# Substitutions in a minibinder against gluconokinase

Target, gluconokinase: MGVAGCGKSSLGAVVAQATDKPLVEGDDHHSDSNRRKMQSGVPLTDADREGWLTTLCEQLRAHPNGVVLTCSALKQAYRERLRQADIGLRFVFMDIQREQALIRVAARAHAHIFPTTLVDSQFATLESPTGEPGVLRVDAMAPMTQLQDEVTNWLAHKETA

Starting minibinder: MTKEELQRFVEEYEEQDHDKDIEGLTILQYRRALNNRRVFKGILKQALKDGLISKKDFKRVMKFLKRMMKETKKRLREVLAAHQ

A model of the two together, with the target as the first chain:
Amino acid sequence: MGVAGCGKSSLGAVVAQATDKPLVEGDDHHSDSNRRKMQSGVPLTDADREGWLTTLCEQLRAHPNGVVLTCSALKQAYRERLRQADIGLRFVFMDIQREQALIRVAARAHAHIFPTTLVDSQFATLESPTGEPGVLRVDAMAPMTQLQDEVTNWLAHKETA
Amino acid sequence: MTKEELQRFVEEYEEQDHDKDIEGLTILQYRRALNNRRVFKGILKQALKDGLISKKDFKRVMKFLKRMMKETKKRLREVLAAHQ
């Protein structure tokens, strides 16, 4: 989890491969309406996210043997909604500063989903998950090999999925 | 952003396969990619002014960025032509 530009897809891919679990990209499950709003630079509302979160919960239930899901999950209420679909759900919080997120969004061709004008909206929406159960905070600016090792070591102490 | 963090980011940026990132986009998405890279260009110019990147590294990254913007513009023109 984390804001746009934190590296969710990159870390999700390496963790899914390392754990032999399927990868579900949460942004692939947005409605066409939500995609058009984000492409136009319009922030999504809680109402806009409701159908999206329902679809992600269905994806979690469809993978009872485990799945790596990429999702911004910026509010506690969104994380609790996802936890209702999988009681053992664990979150990796990719912690990044605004300036670091902005340069990553600006540098990458993720333009179809996330314009640079929405970075501030994501930080305004973010409710830090630090201190919530089942959360690992990582520095999003660390090398990918370090992030992969931190996550896989943390997951190895998991009792149930 | 620290100088070390920016240097690591720039090195990683140059190692990525950017050609994959611009394959199969819509017209709006290509225009967005160009706008985002103009923002990135501005960030790099400010980093040079702030002493967070050397002139040598700045010139290298800017040359790389100009090539990617040129390729993105080419693909946009191809998609626009296909819509006629």

All structures and outcomes below were computed, not measured.

## 1. D21N and A33R

Combining D21N in a binder loop with A33R in helix 2 gave a variant that ranked worse than the start. Asp21 had rested against target Ala109, while Ala33 had no consistent target contact. The variant could not be placed reliably on the target, and neither substitution could be blamed alone.

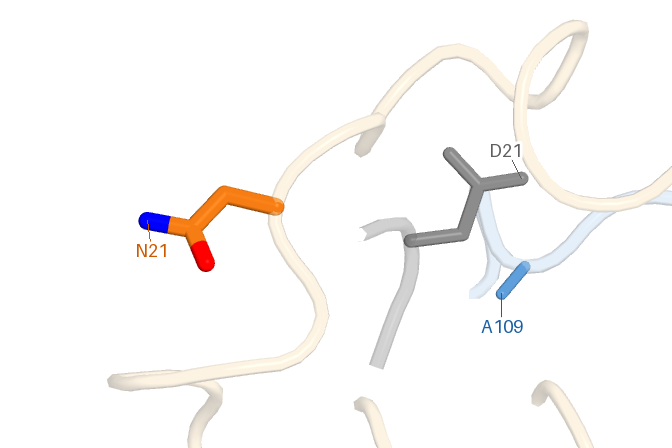
D21N near target Ala109, overlaid on the earlier pose, with the old side chain gray, the new one orange and the target blue. Here and below, any dashes link polar atoms that lie close in one sampled model; the description keeps to bonds found in a majority of the models.

## 2. R32T

R32T, in helix 2, ranked far better and became the best design so far. Arg32 had hydrogen-bonded to the backbone of target Gln39 and lain against Pro115, whereas threonine fitted against both Ile113 and Pro115. Binder Gln29 also reached Ile113, and binder Asn36 gained contact with Pro115 and a hydrogen bond to the Thr116 backbone. The short, branched side chain probably let the helix settle closer to this target loop.

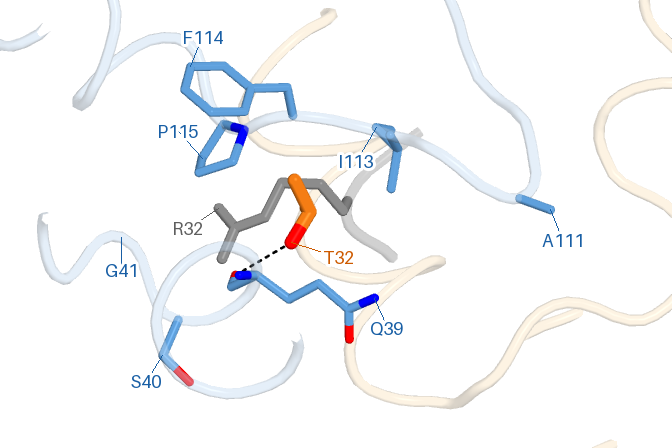
R32T with target Gln39, Ile113 and Pro115.

## 3. D21L

The loop substitution D21L was predicted to be very damaging. Asp21 had only grazed target Ala109 and His110, and leucine grazed just His110, while binder Gln29 lost its hydrogen bond to the target Ala111 backbone. A hydrophobic residue may suit this loop poorly, but such light contacts did not explain the size of the drop.

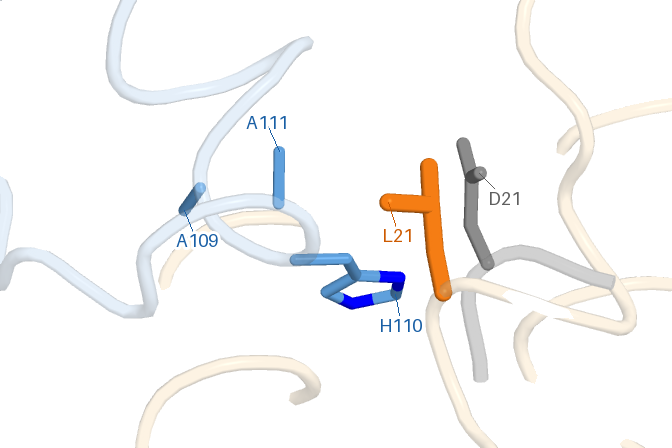
D21L beside target Ala109, His110 and Ala111.

## 4. F9Y

For F9Y, in helix 1, the predicted effect was strongly negative. Phe9 had sat against target Ile103, Arg104 and Ala107, and tyrosine exchanged Ala107 for Met141. In binder helix 2, Gln29, Asn36 and Phe40 lost contact with target Ile113, Pro115 and Ile103, respectively. Accommodating the added hydroxyl may have shifted the binder.

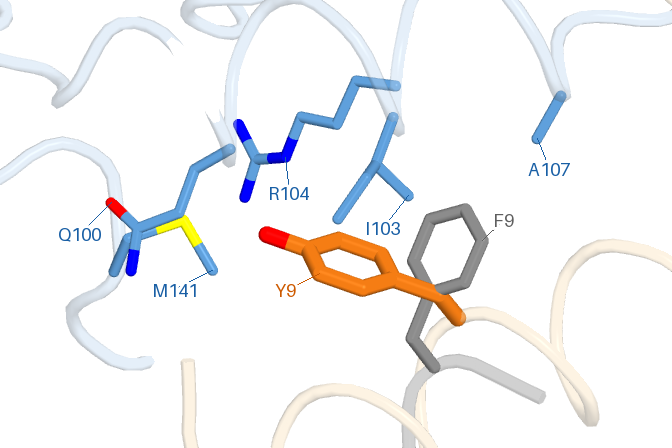
F9Y among target Ile103, Arg104, Ala107 and Met141.

## 5. Q29M

With Q29M in helix 2, the variant ranked far worse. Gln29 had touched target Ile113 and hydrogen-bonded to the Ala111 backbone, and with methionine no dependable binding arrangement emerged. Methionine lacks glutamine's amide, so a polar group may be preferable beside this stretch of target backbone.

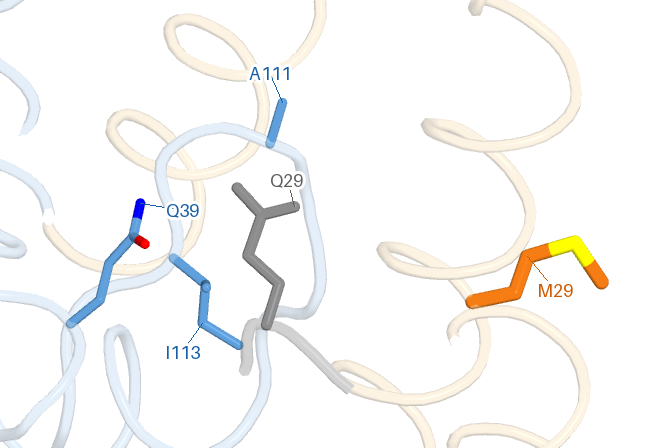
Q29M overlaid on the earlier pose, with target Gln39, Ala111 and Ile113.

## 6. L25Y and I43V

Together, L25Y in a loop and I43V in helix 2 were predicted to be tolerated, but brought no gain and were not kept. Tyr25 leaned on target His110 as leucine had. The smaller Val43 retained target Ile103 but no longer reached Leu102. Binder Gln29 also lost its contacts with target Ala111 and Ile113, suggesting that those alone did not account for the Q29M result.

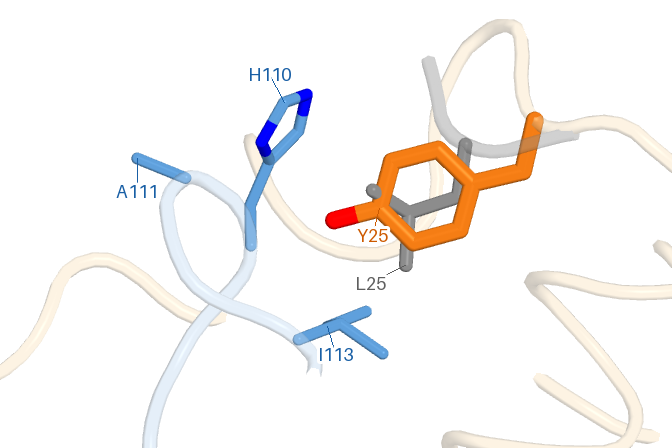
L25Y near target His110, Ala111 and Ile113.

## 7. F40G

F40G, in helix 2, was expected to reduce affinity sharply. The Phe40 ring had covered a hydrophobic patch formed by target Ile103, Ala106 and Ala107, and without it the binder's placement became uncertain. Glycine offers no side chain to bury and tends to destabilize helices, and either could have contributed.

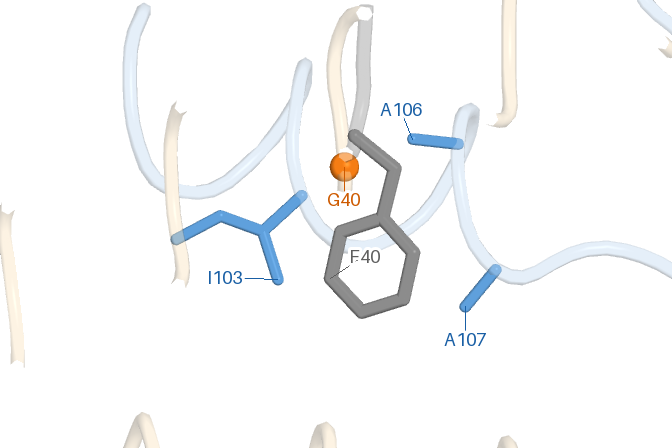
F40G opposite target Ile103, Ala106 and Ala107.

## 8. H18Y and N36D

The variant carrying H18Y in a loop and N36D in helix 2 ranked far worse. His18 had merely brushed target Ala107, whereas Asn36 had nestled against target Ala106, Pro115 and Thr116 and hydrogen-bonded to the Phe114 and Thr116 backbone. No convincing complex was predicted. Aspartate would bring a charge into this snug site and remove a hydrogen-bond donor, although its effect was not separated from that of H18Y.

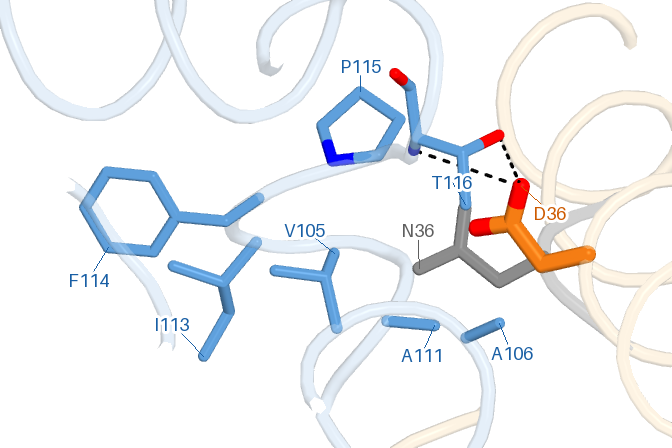
N36D with target Ala106, Phe114, Pro115 and Thr116.

## 9. M68D

M68D, in helix 3, was predicted to be advantageous and joined R32T in the best design so far. Met68 had made no lasting target contact, and aspartate only skimmed target His110. Elsewhere, binder Glu5 and Arg8 gained contact with target Met141, while binder Phe9 lost Ala107. An acidic residue may suit the surroundings of His110, though the benefit could have been indirect.

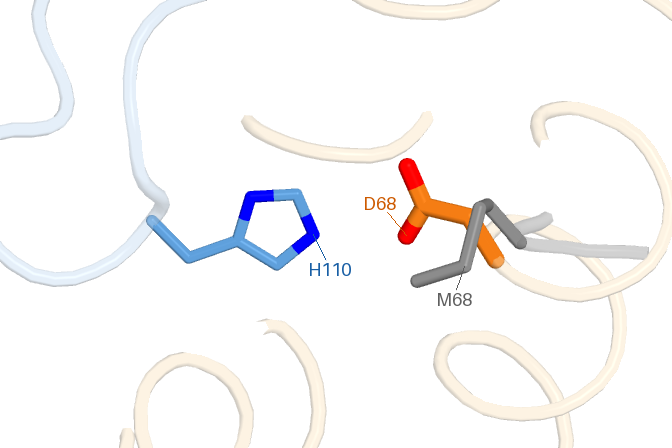
M68D and target His110.

## 10. Q16E

The loop substitution Q16E left the ranking essentially unchanged and was not carried forward. Gln16 had hydrogen-bonded to the backbone of target Ala107 and rested on Ala109. Glutamate, whose charged side chain cannot donate a hydrogen bond, kept only faint contact with Ala109. The bond therefore appeared dispensable.

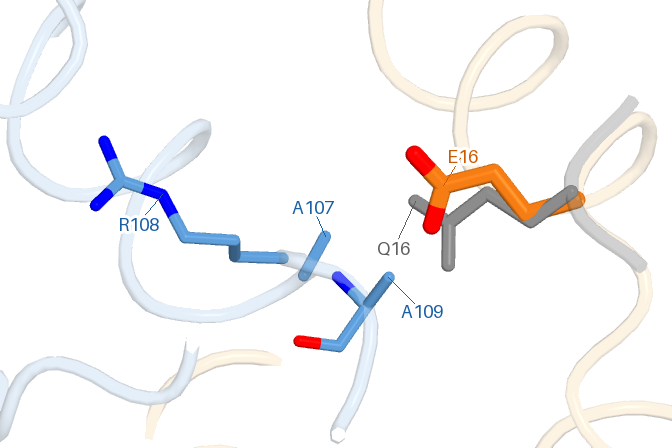
Q16E beside target Ala107, Arg108 and Ala109.

## 11. F9K

F9K, in helix 1, was expected to hurt badly. In the best design so far, Phe9 lay among target Gln100, Ile103, Arg104 and Met141. Lysine kept only Arg104, placing like charges close together, and binder Arg8 lost its hydrogen bond to the Met141 backbone. Lost packing and repulsion were plausible causes, and together with F9Y this suggested a preference for a nonpolar ring.

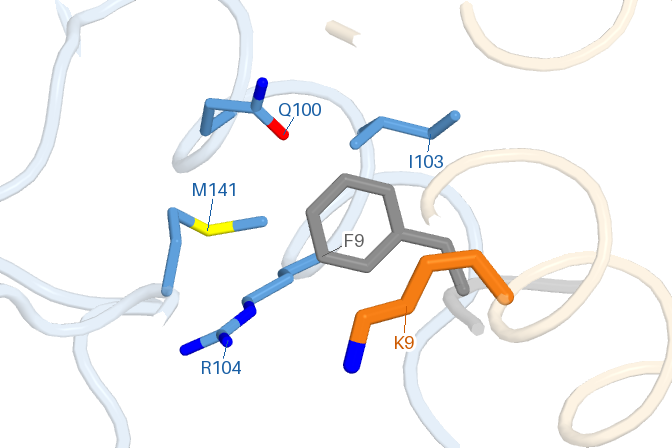
F9K among target Gln100, Ile103, Arg104 and Met141.

## 12. D21E

The predicted effect of D21E was neutral, and the loop kept its aspartate. In the best design so far, Asp21 touched target Ala109 and His110 and hydrogen-bonded to the His110 side chain and the backbone of His110 and Ala111. Glutamate retained only the Ala109 contact. Set beside D21L, this suggested that charge or polarity mattered more than those particular bonds.

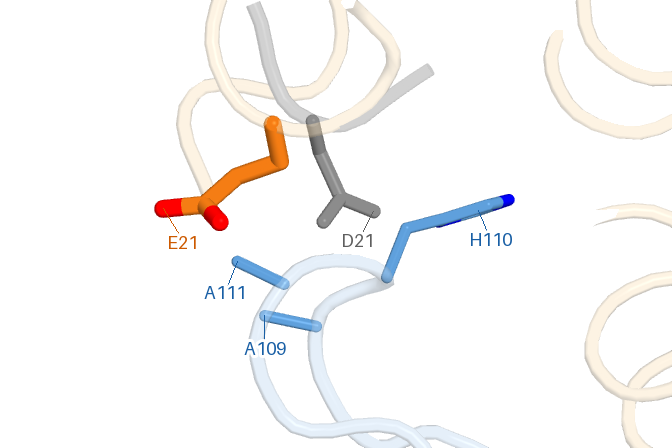
D21E near target Ala109, His110 and Ala111.

## 13. D68E

D68E, in helix 3, ranked about level with the best design so far and was not adopted. The longer glutamate formed a hydrogen bond with target His110, which aspartate had scarcely reached, while binder Arg8 lost its packing against target Met141. Either acid seemed to serve, and the added bond brought no net gain.

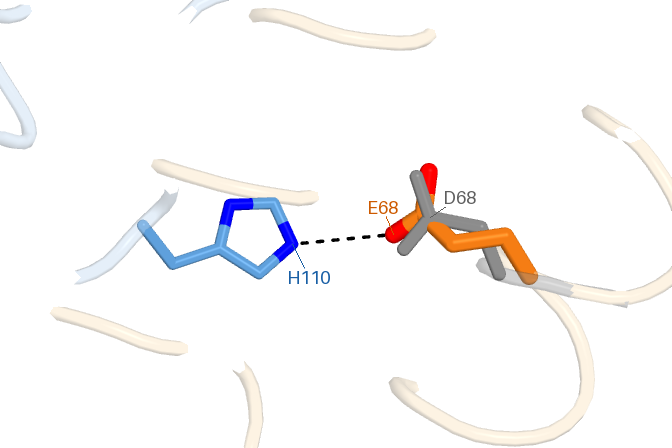
D68E and target His110.

## 14. N36L

N36L, in helix 2, was predicted to be severely damaging. Asn36 had fitted against target Ala106 and Thr116, hydrogen-bonding to the Thr116 side chain and the backbone of Phe114 and Thr116. The leucine variant had no trustworthy position on the target. Leucine is similar in size but cannot form those bonds, which pointed to the amide as the important feature, consistent with the variant containing N36D.

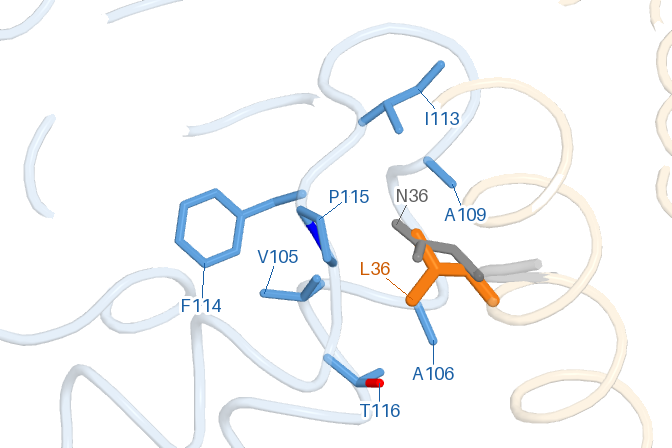
N36L with target Ala106, Phe114, Pro115 and Thr116.

## 15. L6F and R37M

L6F in helix 1 and R37M in helix 2 were together expected to help, and both were kept. Phe6 settled against target Ile103, which leucine had hardly touched. Arg37 had contacted target Ala107 and hydrogen-bonded to His110 and the backbone of Ala106 and Arg108, whereas methionine only brushed Ala106 and Ala109. Better hydrophobic coverage may have outweighed the lost bonds, but neither substitution was tested alone.

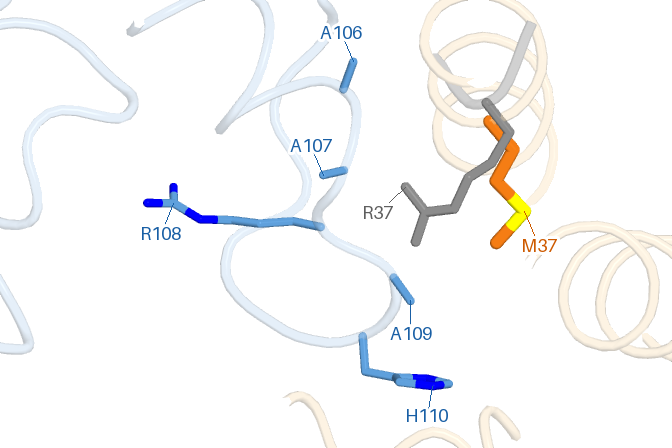
R37M beside target Ala106, Ala107, Arg108, Ala109 and His110.

## The best design and what the target favored

The best design overall carried L6F, R32T, R37M and M68D. It ranked far better than the start, and its interface was predicted with confidence.

Final sequence: MTKEEFQRFVEEYEEQDHDKDIEGLTILQYRTALNNMRVFKGILKQALKDGLISKKDFKRVMKFLKRDMKETKKRLREVLAAHQ

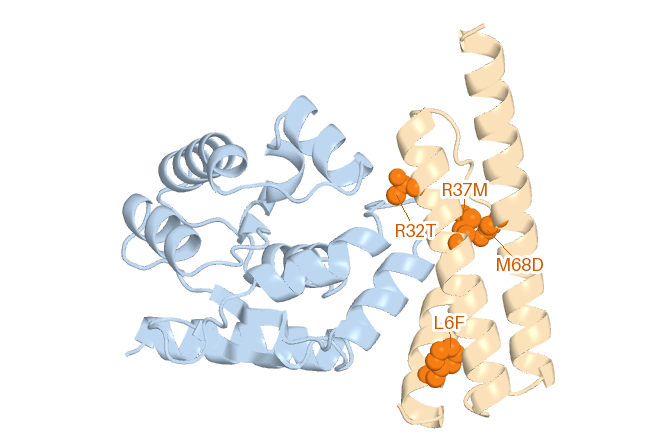
The final complex, with the target pale blue, the binder pale orange and side chains that differ from the start as orange spheres.

The predictions favored nonpolar rings at binder positions 9 and 40, against the target helix that carries Ile103, Arg104, Ala106 and Ala107. Beside target Ile113 to Thr116, they favored a compact threonine at binder position 32 and an asparagine at 36 that could bond to the backbone. Elsewhere on the binder, they preferred glutamine at 29 and either acidic residue at 21 and 68, while Phe6 and Met37 were supported only as a pair. Positions 16, 25 and 43 accepted the substitutions tried.

The changes to avoid, by the same predictions, were adding a hydroxyl or positive charge at position 9, removing the ring at 40, restoring the long arginine at 32, and replacing the polar side chains at 21, 29 or 36 with hydrophobic ones.